Interviewer: What chemical problem does this site pose? The target is the bacterial RNA polymerase sigma factor SigA, from Bacillaceae, possibly just one domain of it.

Target sequence: MFDTEEFYLKEVEKNKHLMHYEKLLIVLSKSGYSKAKFKLGQARQELVISITLEYLGSGLSFIDLINEANLGLMRGIEEINKLSDNDELDEHLKPFIHLSLQKALSHLKKQ

Starting design, a 65-residue minibinder: PSPALRRSQENGVAEGKAVIARNKKKGLSKEEPDAVLDVALPRIMKKIQKVEEADEAEEALESGN

A model of the two together, with the target as the first chain:
Amino acid sequence: MFDTEEFYLKEVEKNKHLMHYEKLLIVLSKSGYSKAKFKLGQARQELVISITLEYLGSGLSFIDLINEANLGLMRGIEEINKLSDNDELDEHLKPFIHLSLQKALSHLKKQ
Amino acid sequence: PSPALRRSQENGVAEGKAVIARNKKKGLSKEEPDAVLDVALPRIMKKIQKVEEADEAEEALESGN
Repeated sequence: MFDTEEFYLKEVEKNKHLMHYEKLLIVLSKSGYSKAKFKLGQARQELVISITLEYLGSGLSFIDLINEANLGLMRGIEEINKLSDNDELDEHLKPFIHLSLQKALSHLKKQ
Repeated sequence: PSPALRRSQENGVAEGKAVIARNKKKGLSKEEPDAVLDVALPRIMKKIQKVEEADEAEEALESGN
């Protein structure tokens, strides 16, 4: 029986190679090509994981945190035209990911 | 990355930009440019992938000692 967490981590490992296409994916994402945006998100899952680890024990499961972090990631990718040529993609994405996690946990705490 | 991989990545970016520019010049609708890129993106990625696979094979041989 496959565990959801195990499946996710396998997909992350499989998609690590997408980092080699990052500059291409950014150019295509800025042009509005949705499949490039999706692949860019697949390429940045190690960033999602690293930030999610900061929120473990918060009241949401690892997978629920990953899901919330990915919503933030995709919001940041939708804003890809704001990424300047001199900025690193991770620094552009981190605030979006943190905000989504913090918002989800703030909502949980109000319940 | 190796010089060969970096050059391949740069060539891929240039090829992607060329596809985008050709689509704009043709006045294609948004959906038509996506269909062209659906074909072009895997082709460009495969060219880069071949260089990466060659680098990994060489590194494995060098580190085997």

Designer: The site mixes greasy side chains with polar ones, so a binder must cover the first while accommodating the second. The target offers helical L24, V27 and L28, the rings of H20 and Y21, a loop bearing Y33, and positively charged lysines. Two binder helices lie against this surface. Every structure and outcome here is a computed prediction, untested by experiment.

Interviewer: The opening round makes two replacements in the binder, N23Q and L37N. What do they do to affinity?

Designer: They greatly reduce predicted affinity. N23, in the first helix, has no steady target contact, while L37, in the second, rests against the target's L28 and Y33. The variant has no reliable pose. Losing a greasy contact is a plausible cause, but this round cannot separate the replacements.

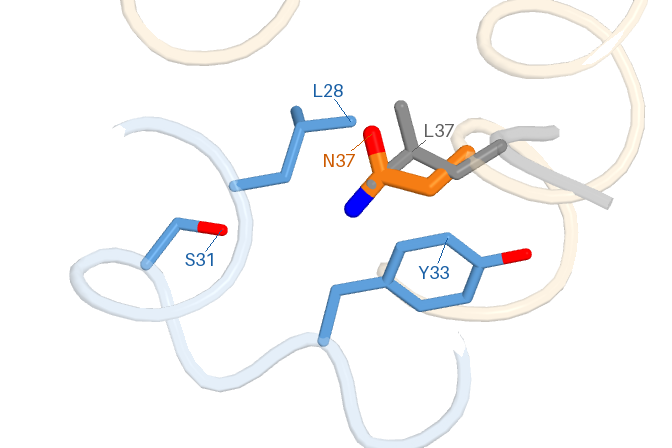
L37N near the target's L28, S31 and Y33, with the old side chain gray, the new one orange and target residues blue. Only one of the repeated predictions is pictured each time, with dashes for its possible hydrogen bonds; the text goes by what most predictions agree on, which may be fewer bonds.

Interviewer: Rate L37N alone: helps, hurts or neutral?

Designer: It hurts predicted binding, though less than the pair does, and the pose is again uncertain. Asparagine is about leucine's size but polar, so it probably makes a poorer partner for the target's L28 and Y33.

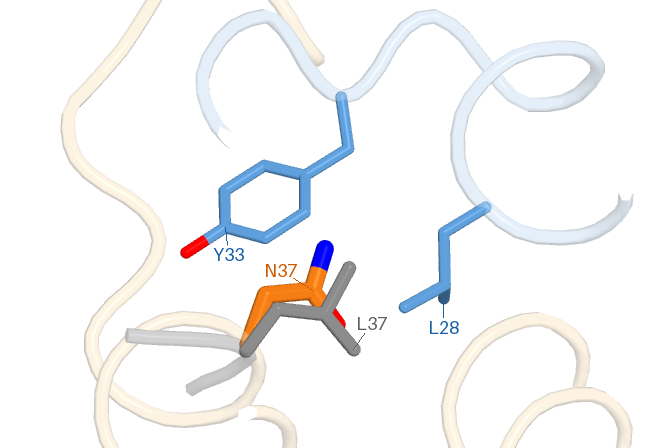
L37N beside the target's L28 and Y33.

Interviewer: Categorise A14K with L37N: affinity-enhancing, affinity-reducing or affinity-neutral?

Designer: Strongly affinity-reducing in the prediction, with no dependable pose. The drop exceeds that for L37N alone, suggesting that lysine adds a cost. The binder's A14, in the first helix, has no regular target partner, so contacts don't explain it.

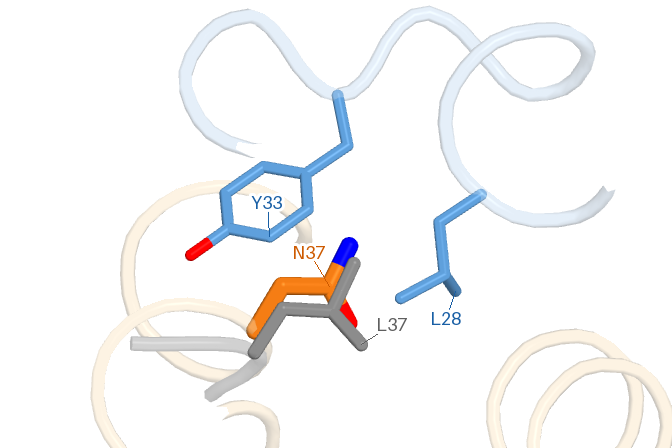
L37N with the target's L28 and Y33.

Interviewer: Does the L41K variant bind less well than the best design so far?

Designer: Yes, it is predicted to bind far less well. The binder's L41, in the second helix, nestles among the target's L24, L28, Y33 and K39. Lysine would put a positive charge among greasy groups and near another lysine, which may be why no clear pose emerges.

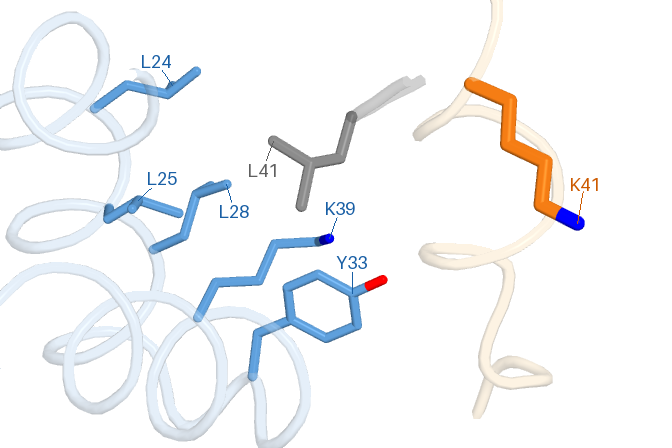
L41K laid onto the earlier design's pose, with the target's L24, L25, L28, Y33 and K39.

Interviewer: What does D34Q do to affinity?

Designer: It sharply lowers predicted affinity. The binder's D34, early in the second helix, leans on the target's Y33, whereas the glutamine variant cannot be placed confidently. A short, negative side chain may suit this lysine-rich neighbourhood better than a longer, neutral one.

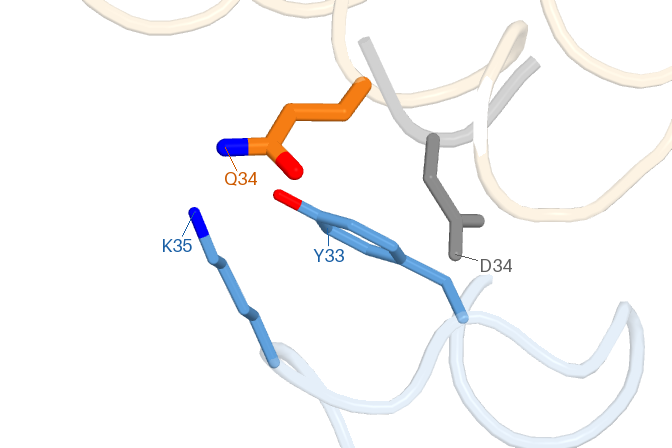
D34Q laid onto the earlier design's pose, near the target's Y33 and K35.

Interviewer: How do you rate D38E together with L41E?

Designer: They badly hurt modelled binding. The binder's D38 hydrogen-bonds to the target's Y33, including through backbone, and lies against K35, forming a salt bridge. Glutamate keeps that charge but reaches further, while at position 41 it brings charge into a greasy cluster. Either could account for the unresolved pose.

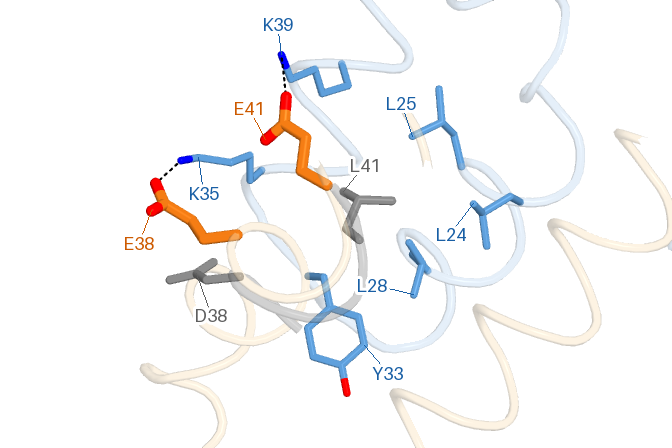
D38E and L41E among the target's L24, L25, L28, Y33, K35 and K39.

Interviewer: Which category does I20A fall into?

Designer: Affinity-reducing, by a large computed margin. The binder's I20, in the first helix, covers the target's L28 and S31. Alanine's lone methyl group probably leaves that surface uncovered, and the variant has no convincing pose.

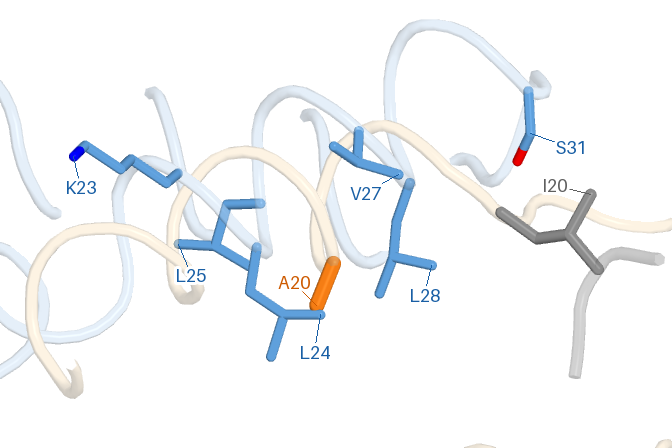
I20A laid onto the earlier design's pose, with the target's K23, L24, L25, V27, L28 and S31.

Interviewer: Does a variant with R22Q and L37N bind less well?

Designer: Yes, it is expected to bind less well. The binder's position 22, in the first helix, holds no lasting target contact with either side chain. This time there is a pose to read: N37 touches the target's Y33 and makes a backbone hydrogen bond to it, but lacks leucine's contact with L28. That fits the idea that asparagine covers the greasy surface poorly.

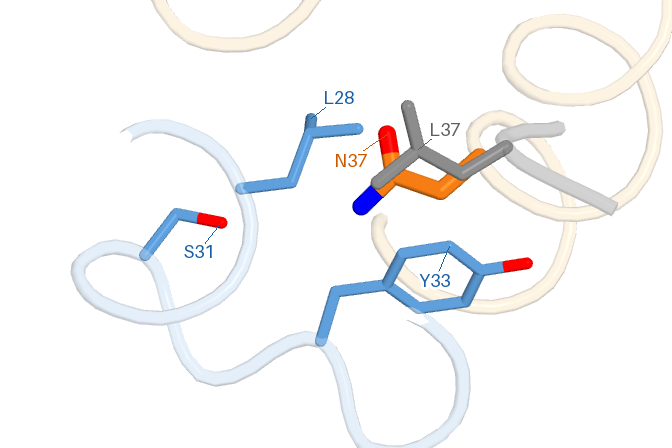
L37N alongside the target's L28, S31 and Y33.

Interviewer: What happens to affinity with M45D?

Designer: Predicted affinity falls steeply. The binder's M45, in the second helix, lies against the target's Y21 and K39, with a backbone hydrogen bond to Y21. Aspartate might seem a partner for the lysine, but no trustworthy pose results. Methionine's long, nonpolar chain likely suits the tyrosine ring better.

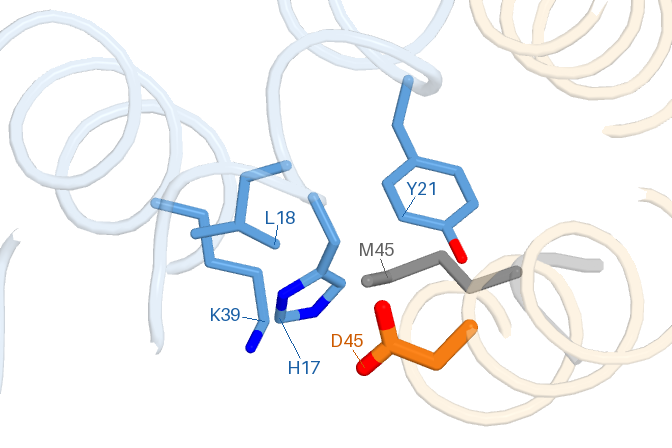
M45D laid onto the earlier design's pose, with the target's H17, L18, Y21 and K39.

Interviewer: Does Q9I help, hurt or make no difference?

Designer: It hurts predicted binding a great deal. The binder's Q9, in the first helix, hydrogen-bonds to the backbone of the target's H20. Isoleucine's side chain cannot do that, which may explain why the placement becomes uncertain.

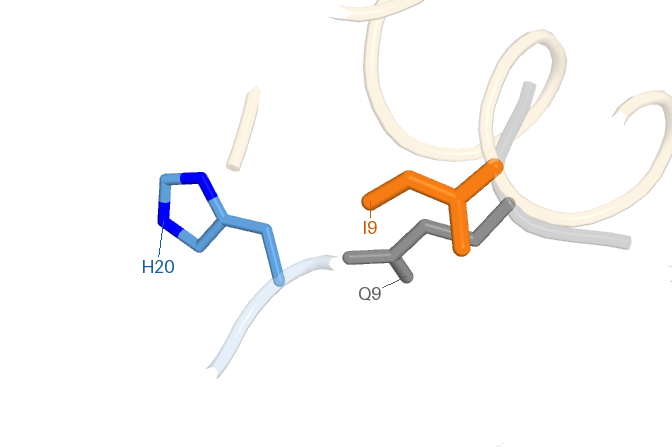
Q9I next to the target's H20.

Interviewer: How would you categorise I20Y with D38Y?

Designer: As heavily affinity-reducing in the model, with no settled pose. A bulky ring may crowd the target's L28 and S31 where I20 fits, and tyrosine cannot keep D38's salt bridge to the target's K35. Neither replacement can be singled out.

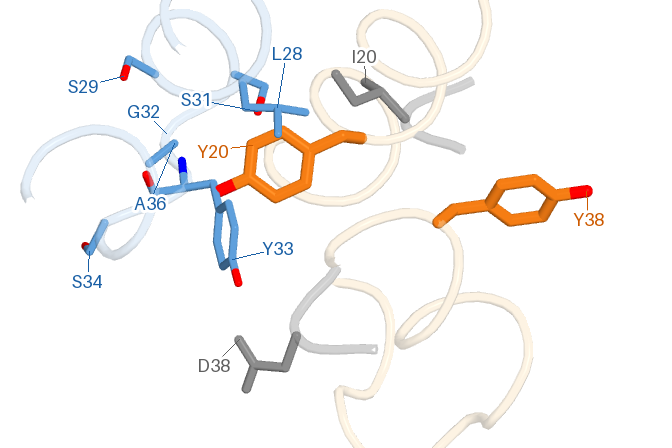
I20Y and D38Y laid onto the earlier design's pose, with the target's L28, S29, S31, G32, Y33, S34 and A36.

Interviewer: Is binding weaker with I20Y and D38E?

Designer: Yes, predicted binding is much weaker, and the pose remains doubtful. Keeping a negative charge for the target's K35 is not enough in this combination. The ring at binder position 20, the extra length at 38, or both could be responsible.

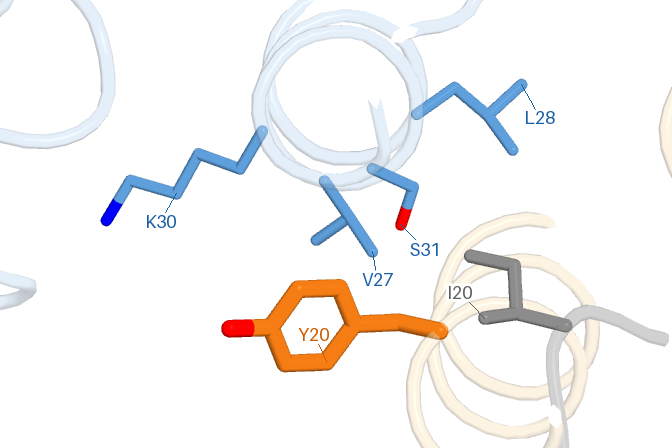
I20Y near the target's V27, L28, K30 and S31.

Interviewer: What do A14K and E56A do to affinity?

Designer: Together they cut computed affinity severely and leave no firm pose. Neither the binder's A14 nor its E56, late in the second helix, steadily touches the target, so contacts give no explanation. Both replacements make the binder more positive, possibly a drawback near the target's lysines.

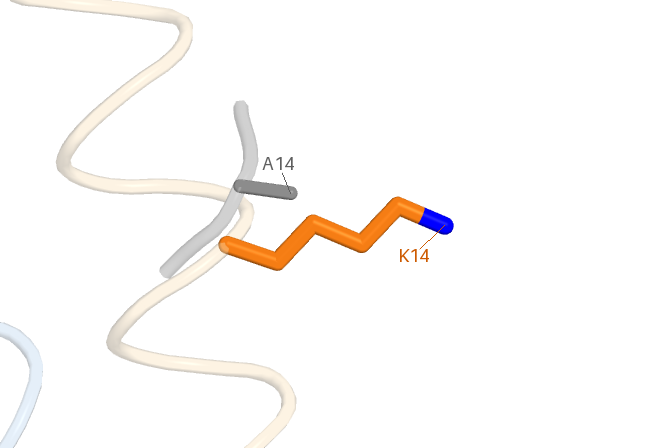
A14K, with no target residue close enough to be drawn.

Interviewer: What is your rating for E52V?

Designer: It helps predicted binding greatly, and this becomes the best design so far. The binder's E52, in the second helix, rests against the target's H20, and valine keeps that contact. With the partner unchanged, my inference is that a compact, nonpolar side chain sits against the ring more comfortably than a flexible, charged one.

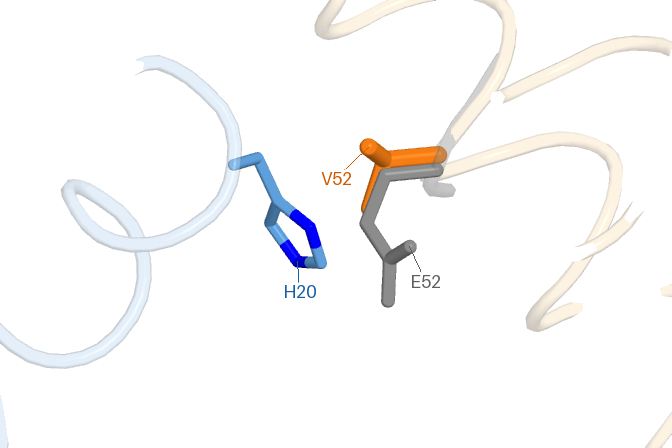
E52V beside the target's H20.

Interviewer: With E52V carried forward, how do you categorise K26Q plus P33S?

Designer: Affinity-enhancing in the prediction, so both are kept. Neither the binder's position 26, in the first helix, nor its 33, in the second, steadily contacts the target before or after. However, the binder's K30 gains a hydrogen bond to the backbone of the target's G32. Removing a rigid proline or a positive charge may let this region adjust, but the credit belongs to the pair.

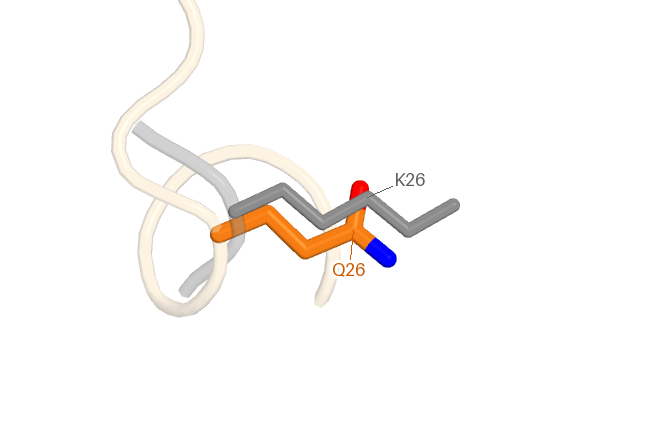
K26Q, with no target residue near enough to be drawn.

Interviewer: Add D34L and D38F. Does that variant bind less well than the best design so far?

Designer: Yes, far less well by prediction, and without a credible pose. Both aspartates meet the target's Y33, and D38 also pairs with K35. Greasy side chains might seem suited to a tyrosine, but they give up the salt bridge and side-chain hydrogen bonding, a likely reason for the loss.

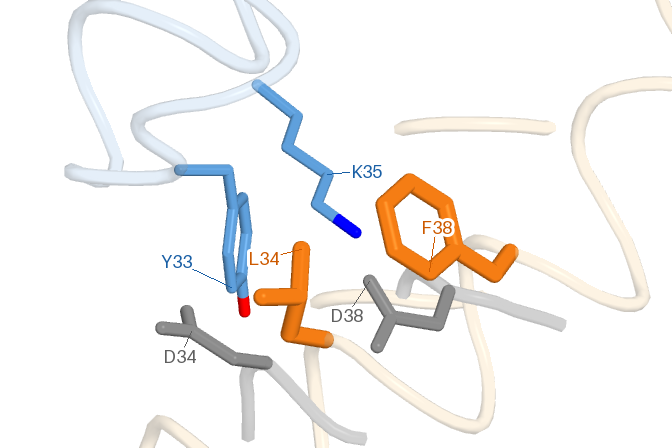
D34L and D38F near the target's Y33 and K35.

Interviewer: What do V13D and L41I do to affinity?

Designer: They reduce predicted affinity. The binder's V13, in the first helix, lies against the target's K23 and L24, and aspartate trades that for a hydrogen bond to L24's backbone. L41 by now touches the target's L24, L25, L28, Y33 and K39, but isoleucine reaches only L28. The binder's I44 also loses the target's L24. Thinner packing probably outweighs the new bond, though the replacements cannot be judged separately.

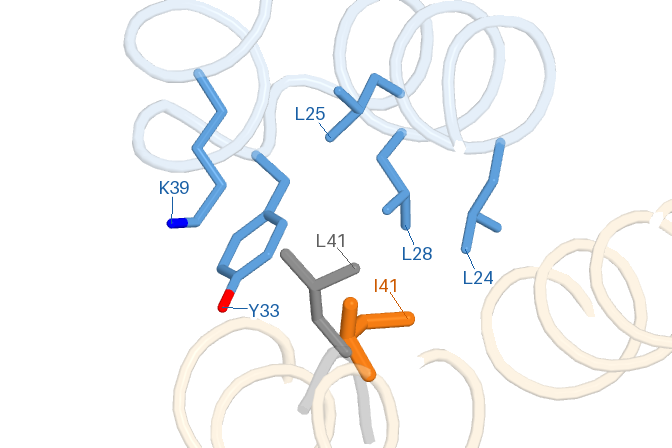
L41I among the target's L24, L25, L28, Y33 and K39.

Interviewer: Which design comes out best overall?

Designer: The one carrying K26Q, P33S and E52V. It is predicted to bind far better than the starting design, with a confidently modelled interface.

Final design: PSPALRRSQENGVAEGKAVIARNKKQGLSKEESDAVLDVALPRIMKKIQKVVEADEAEEALESGN

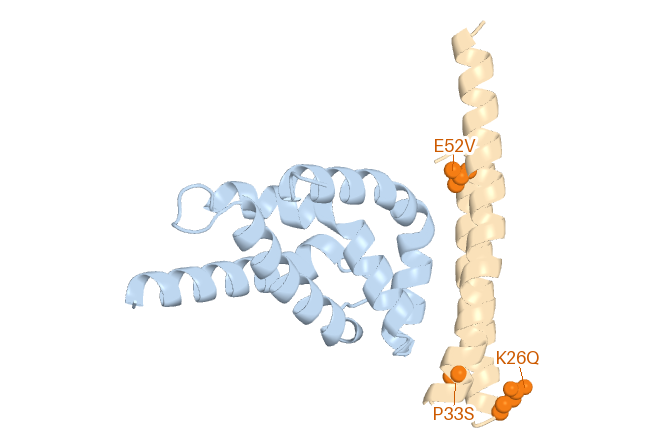
The whole final complex, with the target pale blue, the binder pale orange and side chains that differ from the start as orange spheres.

Interviewer: What does this target want from a binder?

Designer: The predictions favor a nonpolar core of well-fitted side chains. The binder's L41 sits at its centre, with V13, I20 and I44 helping to cover the target's L24, V27 and L28, and L37 against Y33. Further along, binder M45 and I48 cover the target's Y21, and a small nonpolar valine at 52 suits its H20.

Around that core, they favor specific polar partners: binder Q9 for the backbone of H20, D34 against Y33, and D38 for Y33 and K35. The final model also has hydrogen bonds from binder K30 to the backbone of G32 and from Q49 to Y21, neither tested by replacement.

They argue against charge at binder positions 41 and 45, asparagine at 37, shrinking I20, and replacing Q9 with a greasy residue or D34 with glutamine. Changes to D38, tyrosine at 20 and lysine at 14 also look unfavorable, though each appears only alongside another replacement.